Interviewer: The target is the SCP domain-containing protein from Ancylostoma caninum.

Target sequence: MAALHFLLPTFVLLSAASAQQAPPAIGGEIQKLPDCSQLGASALPKKIRERLSTGVVVGAGNMKYDCNLEGFASIFLSNRSLYQVYTANMNIIQSEFEDVKTKDYKVRAFIRKAVKSWADLFFEIKGERSLFGCNYKLDGKKYKVVCLYM

Starting minibinder: MKTLAEEVEEAFRSGSPDPAEKFEQALEEARRRSKNSGNPESLLKALMTLFQFFMRYQKEYEEAQKQ

In silico complex, binder last:
Amino acid sequence: MAALHFLLPTFVLLSAASAQQAPPAIGGEIQKLPDCSQLGASALPKKIRERLSTGVVVGAGNMKYDCNLEGFASIFLSNRSLYQVYTANMNIIQSEFEDVKTKDYKVRAFIRKAVKSWADLFFEIKGERSLFGCNYKLDGKKYKVVCLYM
Amino acid sequence: MKTLAEEVEEAFRSGSPDPAEKFEQALEEARRRSKNSGNPESLLKALMTLFQFFMRYQKEYEEAQKQ
Repeated sequence: MAALHFLLPTFVLLSAASAQQAPPAIGGEIQKLPDCSQLGASALPKKIRERLSTGVVVGAGNMKYDCNLEGFASIFLSNRSLYQVYTANMNIIQSEFEDVKTKDYKVRAFIRKAVKSWADLFFEIKGERSLFGCNYKLDGKKYKVVCLYM
Repeated sequence: MKTLAEEVEEAFRSGSPDPAEKFEQALEEARRRSKNSGNPESLLKALMTLFQFFMRYQKEYEEAQKQ
């Protein structure tokens, strides 16, 4: 009887240790992100760019962040027709997500949901794309985000 | 030697005074010239440059029409 109690706690500890080892840091270097200040008011806040970039790179692999794609992502959110004219035939893939903003629904949680919702797309583009850029806005009572991949 | 962005700017300035025609002419020129470069980053920069020129030109054109 006493031996069974010792085995159970040991399994739990081993499981916790294994989970702790699962996510090794890729390359040991965090991608240095541009500030995209040339976009002016259309630039993402730094922390939002960092959160989106981390989520995309973890899910889809290393890609270079491109401020011009961040700019086109802003156009995508504000004028879809104009975006389509500018980017026609460029084979740009988009991932978009929107959600109603409630009082306790912070942008960090919204971004986490968005990145999670793109898992199938990330599988399709992994190793196939070299550039990405994202943008976000709060439009009335909705969060909206898009990432563009080239 | 001219960059793609400089070529797009020249096409934009020399085109029709009508904003829609001016934009279409400059966009067509940017796409045609980018075919030879093969550099997606250069094309993205040129098109974003074109967008910024168009937005400024459209605003100025609309202001001129009100006077």

Designer: All structures and binding effects here come from computed models of the complex, not from measurements.

Interviewer: The first variant is Phe23Tyr/Leu44Phe. Binder Phe23 rests against target Tyr86, and binder Leu44 sits among the target's Leu69, Phe72, Met90 and Met150. What happens?

Designer: It is predicted to bind much more weakly than the starting design, and the model cannot place it reliably. A rigid ring may not fit the hydrophobic space around position 44, though the added hydroxyl at 23 could also matter.

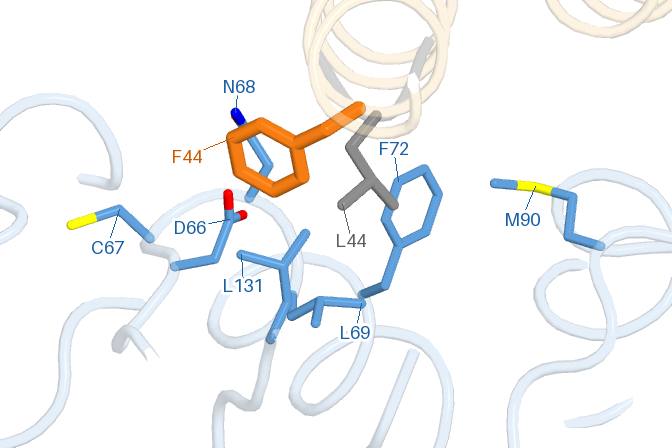
Leu44Phe, overlaid on the earlier pose near target Leu69, Phe72 and Met90, with the old side chain gray, the new one orange and target residues blue. Throughout, dashed lines are the polar contacts of just the one model drawn; a bond that most other predictions lack is treated as absent in the text.

Interviewer: How about Leu43Trp/Leu44Trp? Both binder leucines touch target Met90, with Leu44 reaching the rest of that hydrophobic patch.

Designer: The pair is predicted to destabilize the complex severely. No dependable arrangement emerges, so I can only infer that adjacent tryptophans are too bulky here.

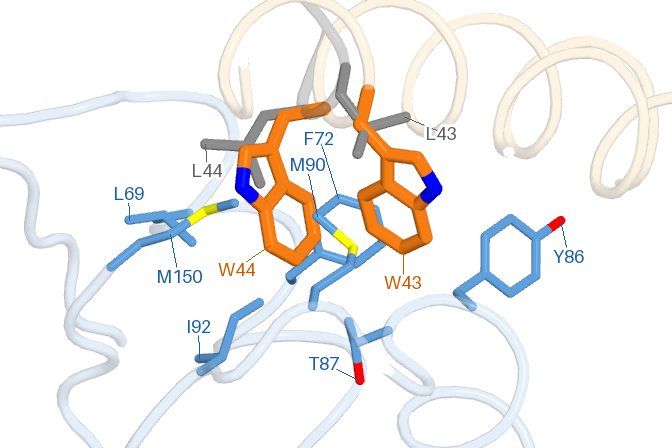
Leu43Trp/Leu44Trp, overlaid on the earlier pose near target Phe72, Met90 and Met150.

Interviewer: In Lys45Ser/Phe51Gly, binder Lys45 only grazes target Asn68, while Phe51 lies against the target's Ile75, Leu82 and Tyr86.

Designer: The modelled interaction gets weaker, and the binder's position becomes uncertain. Glycine removes the ring and tends to loosen a helix, which makes it the likelier cause, but the serine's effect isn't separated out.

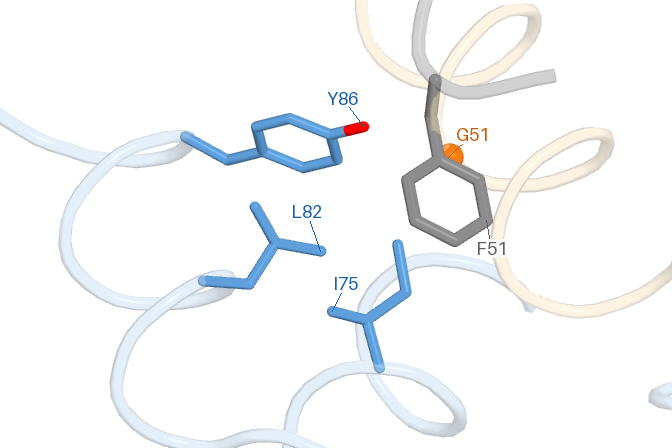
Phe51Gly beside target Ile75, Leu82 and Tyr86.

Interviewer: And Leu44Phe/Leu47Ile? Binder Leu47 shares target Phe72 and Met90 with Leu44.

Designer: That is predicted to be very harmful, again without a trustworthy pose. Every variant with an aromatic residue at 44 has fared badly, suggesting limited room, although each carries another replacement. Here, isoleucine's branch near the backbone could also disturb the fit.

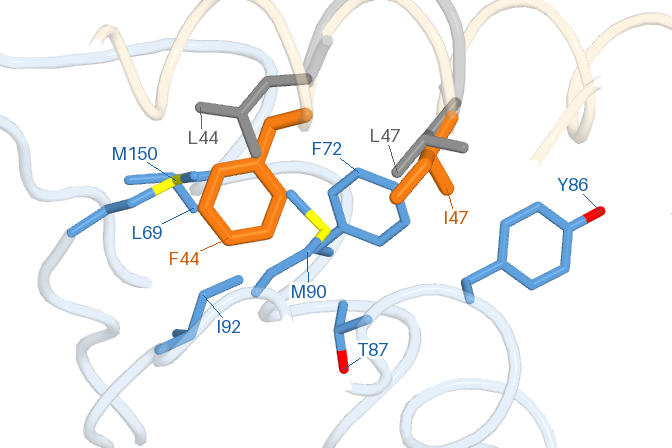
Leu44Phe/Leu47Ile, overlaid on the earlier pose near target Leu69, Phe72 and Met90.

Interviewer: Phe23His/Leu50Ser changes two binder residues that both lean on target Tyr86. How does it fare?

Designer: It is predicted to bind more tightly and becomes the best design so far. His23 keeps the contact with Tyr86 and adds a hydrogen bond to it, while Ser50 hardly reaches it. Tyrosine offers both a ring and a hydroxyl, so a polar ring plausibly suits it, though either replacement could contribute.

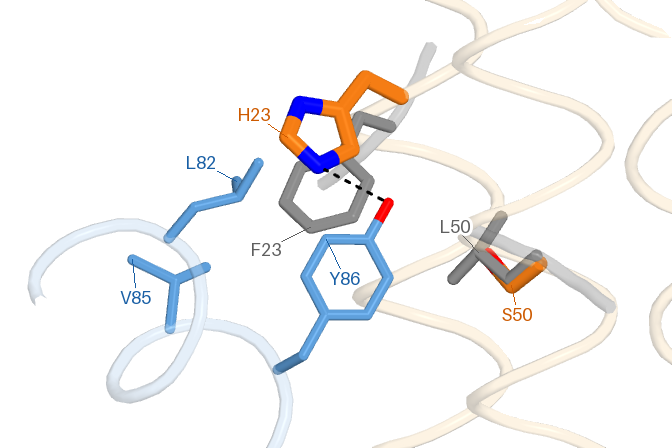
Phe23His/Leu50Ser near target Leu82, Val85 and Tyr86.

Interviewer: From there comes Leu43Thr/Ser50Leu. Binder Leu43 touches target Met90, and Ser50 has that marginal contact with target Tyr86.

Designer: The modelled interaction gets much stronger, so this is now the best design so far, with His23 retained. The restored Leu50 settles against Tyr86, and Thr43 only brushes Met90. Regained hydrophobic contact may help, as may a smaller residue at 43; I can't divide the credit.

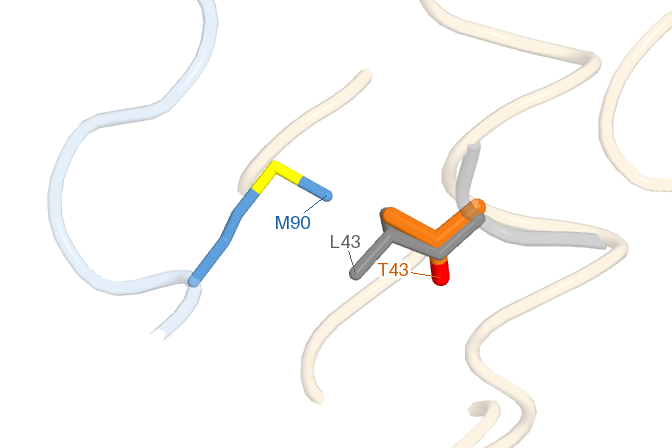
Leu43Thr beside target Met90.

Interviewer: What about Pro40Arg? The binder's proline lies against target Leu131 and Met150.

Designer: It is predicted to be harmless, with no real gain, so proline stays. Arg40 keeps both contacts and hydrogen bonds to target Ser130 and the backbone of Met150, while binder Met48 picks up target Leu39. Perhaps the cost of immobilizing a flexible side chain and stripping its water offsets those bonds.

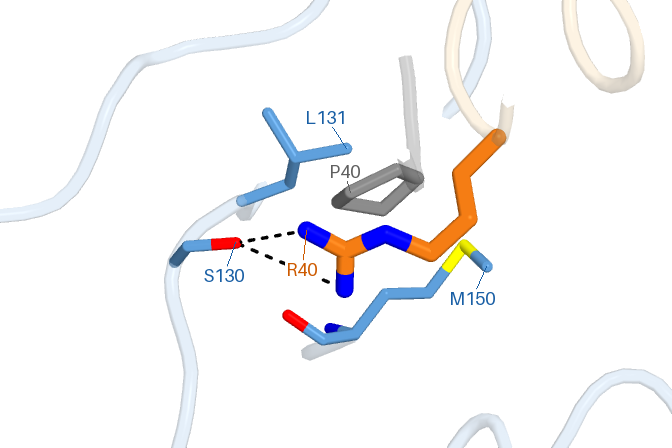
Pro40Arg with target Ser130, Leu131 and Met150.

Interviewer: Then Met48Tyr, where the binder's methionine covers target Asn68, Gly71 and Phe72.

Designer: Predicted binding is essentially unchanged, and methionine is kept. Tyrosine holds those contacts and extends to target Leu39 and Ile75. There seems to be room for a ring, but covering more surface brings no evident advantage.

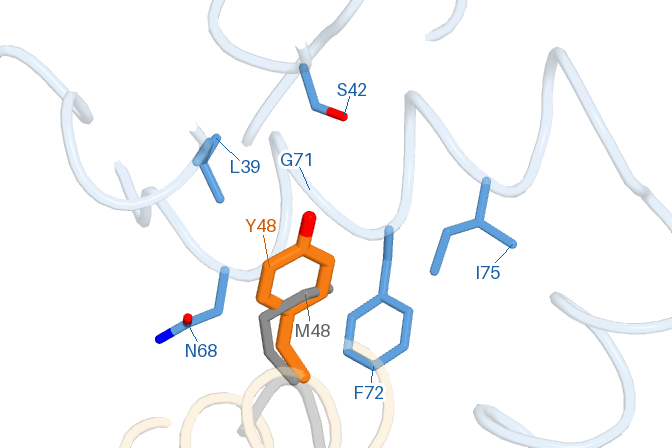
Met48Tyr with target Leu39, Asn68, Gly71, Phe72 and Ile75.

Interviewer: Glu41Val replaces a binder residue that touches target Leu131 and forms a salt bridge with Lys64, while sitting near the target's negatively charged Asp66.

Designer: The modelled interaction stays about as strong, and the replacement isn't adopted. Val41 touches only Leu131, and binder Pro40 loses its hold on Leu131 and Met150. Giving up the attraction to Lys64 may be balanced by relieving the repulsion from Asp66.

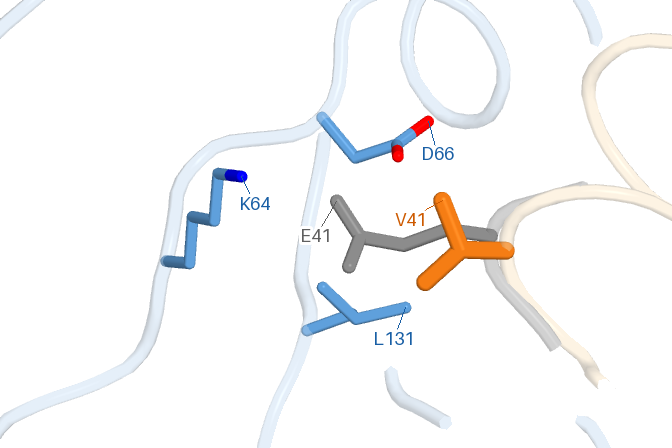
Glu41Val near target Lys64, Asp66 and Leu131.

Interviewer: What does Leu27Gly/Phe51Gln do? Binder Leu27 now rests on target Tyr86, and Phe51 meets the target's Ile75, Leu82 and Tyr86.

Designer: It is predicted to bind far more weakly. Gly27 makes no lasting contact, and Gln51 keeps Ile75 and Tyr86 but loses Leu82. The likely cost is thinner packing around Tyr86, possibly with a less stable helix from the glycine.

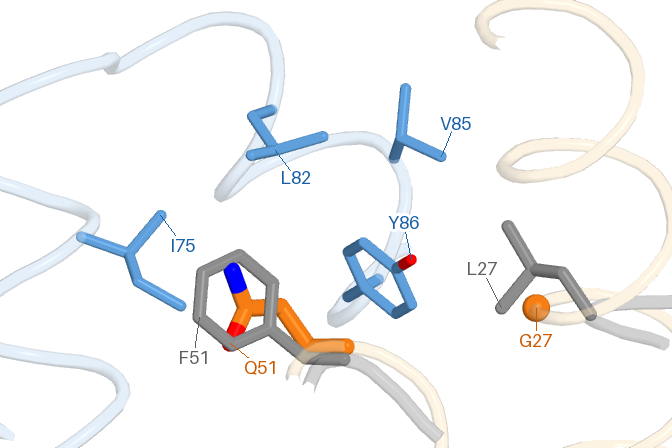
Leu27Gly/Phe51Gln near target Ile75, Leu82, Val85 and Tyr86.

Interviewer: Leu47Arg/Phe51Asp changes that same phenylalanine along with binder Leu47, which touches target Phe72, Tyr86 and Met90.

Designer: A large destabilization of the complex is predicted, and the model finds no convincing placement. Both replacements put charges against a mostly nonpolar surface, where burial probably costs them water without offering a compensating partner.

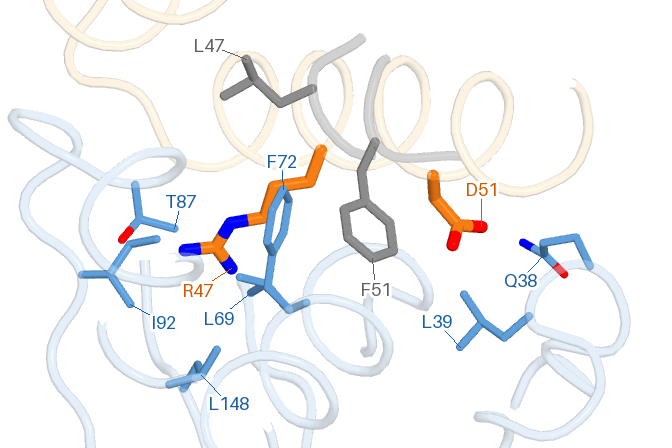
Leu47Arg/Phe51Asp, overlaid on the earlier pose near target Leu39, Leu69 and Phe72.

Interviewer: And Lys45Tyr/Phe51Met? Binder Lys45 still skims target Asn68, and Phe51 has its usual neighbors, target Ile75, Leu82 and Tyr86.

Designer: This one is predicted to be harmful. Tyr45 remains peripheral, and Met51 keeps the old contacts and adds target Phe72, but binder Gln52 loses a hydrogen bond to the backbone of target Gln38. That loss may matter, or a flexible chain may fit less snugly than a ring.

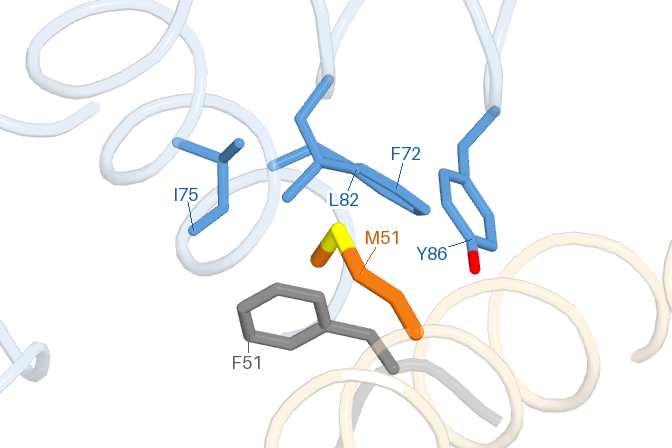
Phe51Met among target Phe72, Ile75, Leu82 and Tyr86.

Interviewer: Next is Glu41His/Leu50Tyr. Binder Glu41 pairs with target Lys64, near Asp66 and Leu131, and Leu50 touches target Tyr86.

Designer: The modelled interaction gets far weaker, leaving the pose in doubt. Since valine is tolerated at 41, losing the salt bridge seems an insufficient explanation. Either new ring could crowd its surroundings.

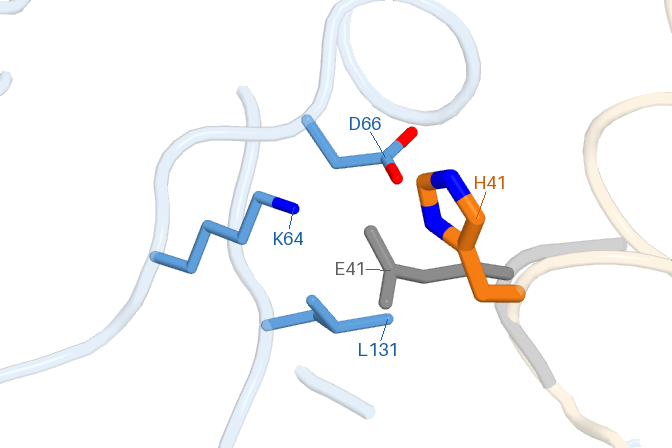
Glu41His near target Lys64, Asp66 and Leu131.

Interviewer: What about Phe51His alone, at the binder position facing target Ile75, Leu82 and Tyr86?

Designer: It is predicted to stabilize the complex, making it the best design so far. His51 gives up Leu82 but stays against Ile75 and Tyr86, and hydrogen bonds to the tyrosine. Elsewhere, binder Met48 gains target Leu39, binder Pro40 leaves target Leu131, and binder Leu50 leaves Tyr86. Histidine probably works by keeping a flat ring while adding a polar partner, a combination that glycine, glutamine, aspartate and methionine lack.

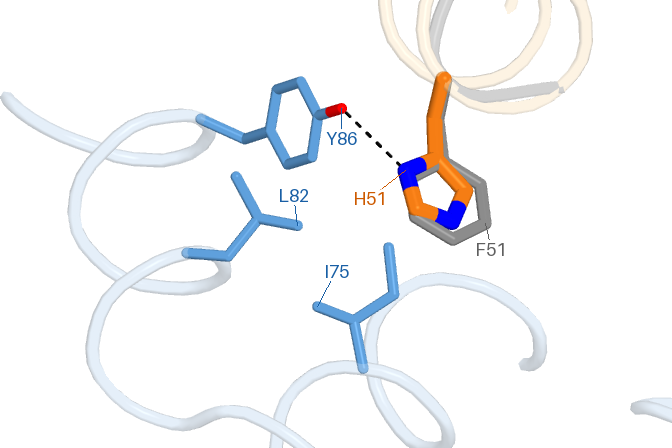
Phe51His with target Ile75, Leu82 and Tyr86, the old binder overlaid on the new pose.

Interviewer: Then Leu50Ile, with binder Leu50 no longer in steady contact with the target?

Designer: Weaker binding is predicted, so leucine stays. Ile50 makes no steady contact either, and the contacts don't explain the drop. Isoleucine's lower preference for helices is one possibility.

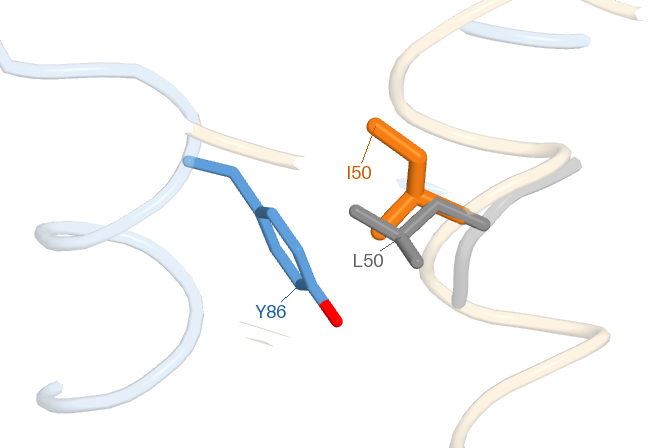
Leu50Ile near target Tyr86.

Interviewer: How does Ser14Ala/Pro40Arg fare? Binder Ser14 has no regular target contact, and Pro40 now touches only target Met150.

Designer: The pair is predicted to be helpful, and both enter the best design so far. Arg40 keeps Met150 and hydrogen bonds to target Ser130, while Ala14 stays off the interface. Pro40Arg alone was neutral in the earlier design, so alanine may be steadying the first helix, or arginine may suit the design better now that it has His51.

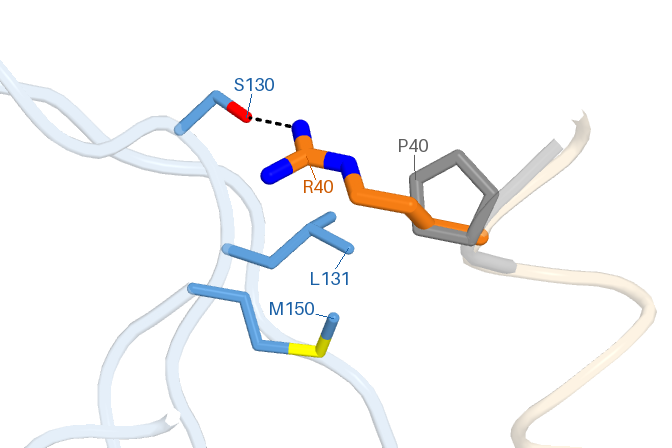
Pro40Arg with target Ser130, Leu131 and Met150.

Interviewer: In Arg13Ala/Ser42Lys, neither original binder residue holds a contact with the target.

Designer: Even so, the modelled interaction gets weaker. The new residues also make no lasting contact, but binder Arg40 loses its hydrogen bond to target Ser130. The effect looks indirect, perhaps a shift at the start of the third helix.

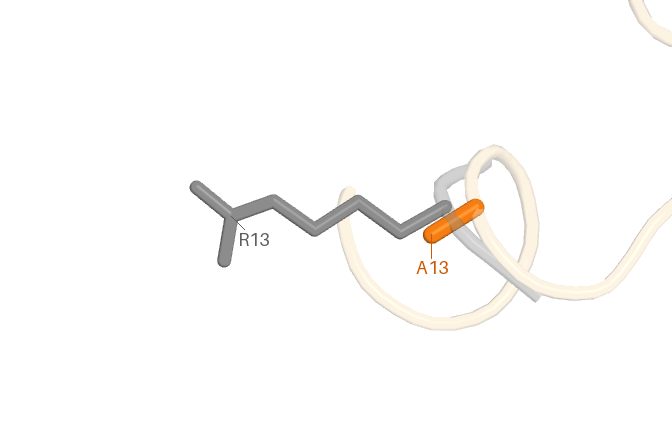
Arg13Ala, with no target residue close enough to be drawn.

Interviewer: And Lys45Arg, where the binder's lysine just reaches target Asn68?

Designer: It is predicted to make little difference, and lysine remains. Arginine has the same charge and the same glancing contact, which probably explains the tie.

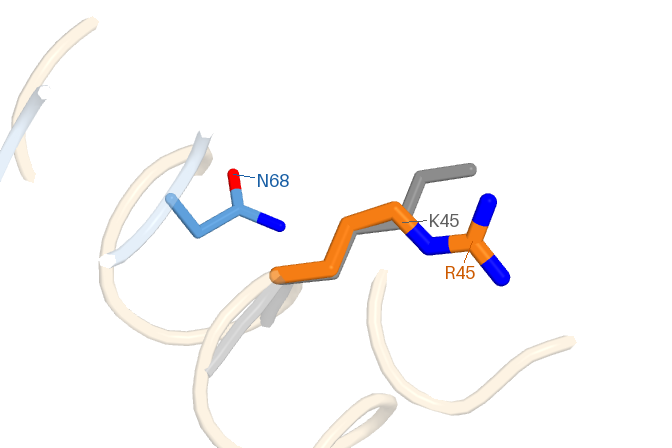
Lys45Arg beside target Asn68.

Interviewer: Which design comes out best overall?

Designer: The one carrying Ser14Ala/Phe23His/Pro40Arg/Leu43Thr/Phe51His. It is predicted to bind much more tightly than the start, with a confidently modelled interface.

Final sequence: MKTLAEEVEEAFRAGSPDPAEKHEQALEEARRRSKNSGNRESTLKALMTLHQFFMRYQKEYEEAQKQ

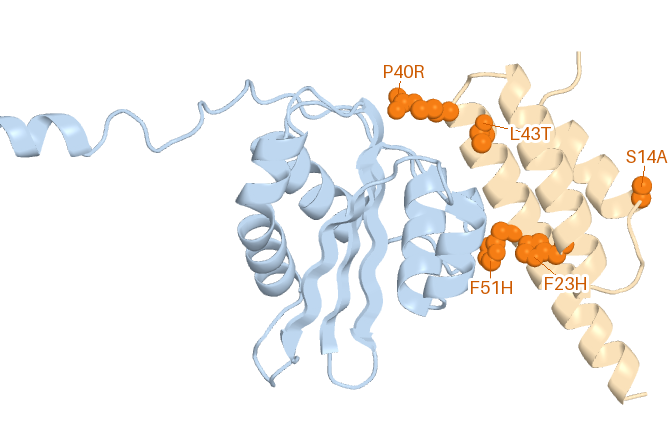
The whole final complex, with the target pale blue, the binder pale orange and side chains that differ from the start as orange spheres.

Interviewer: So what does this target want from a binder?

Designer: The predictions favor a hydrophobic center, with binder Leu44 and Leu47 against target Phe72 and Met90, and methionine or tyrosine at 48 over target Gly71. Beside it, they favor surrounding target Tyr86 with binder Leu27 and hydrogen-bonding histidines at 23 and 51, with His51 the only gain traced to a single replacement.

At the edges, the favored design has hydrogen bonds from binder Arg31 and Gln52 to the backbones of target Val85 and Gln38, respectively, and from binder Arg40 to target Ser130. It also has a small threonine at 43, and leucine rather than isoleucine at 50. Binder position 41 accepts glutamate or valine, and 45 accepts lysine or arginine.

The predictions discourage aromatic bulk at 44, charges at 47 and 51, glycine at 27, and giving up the ring at 51, though those warnings all come from paired replacements.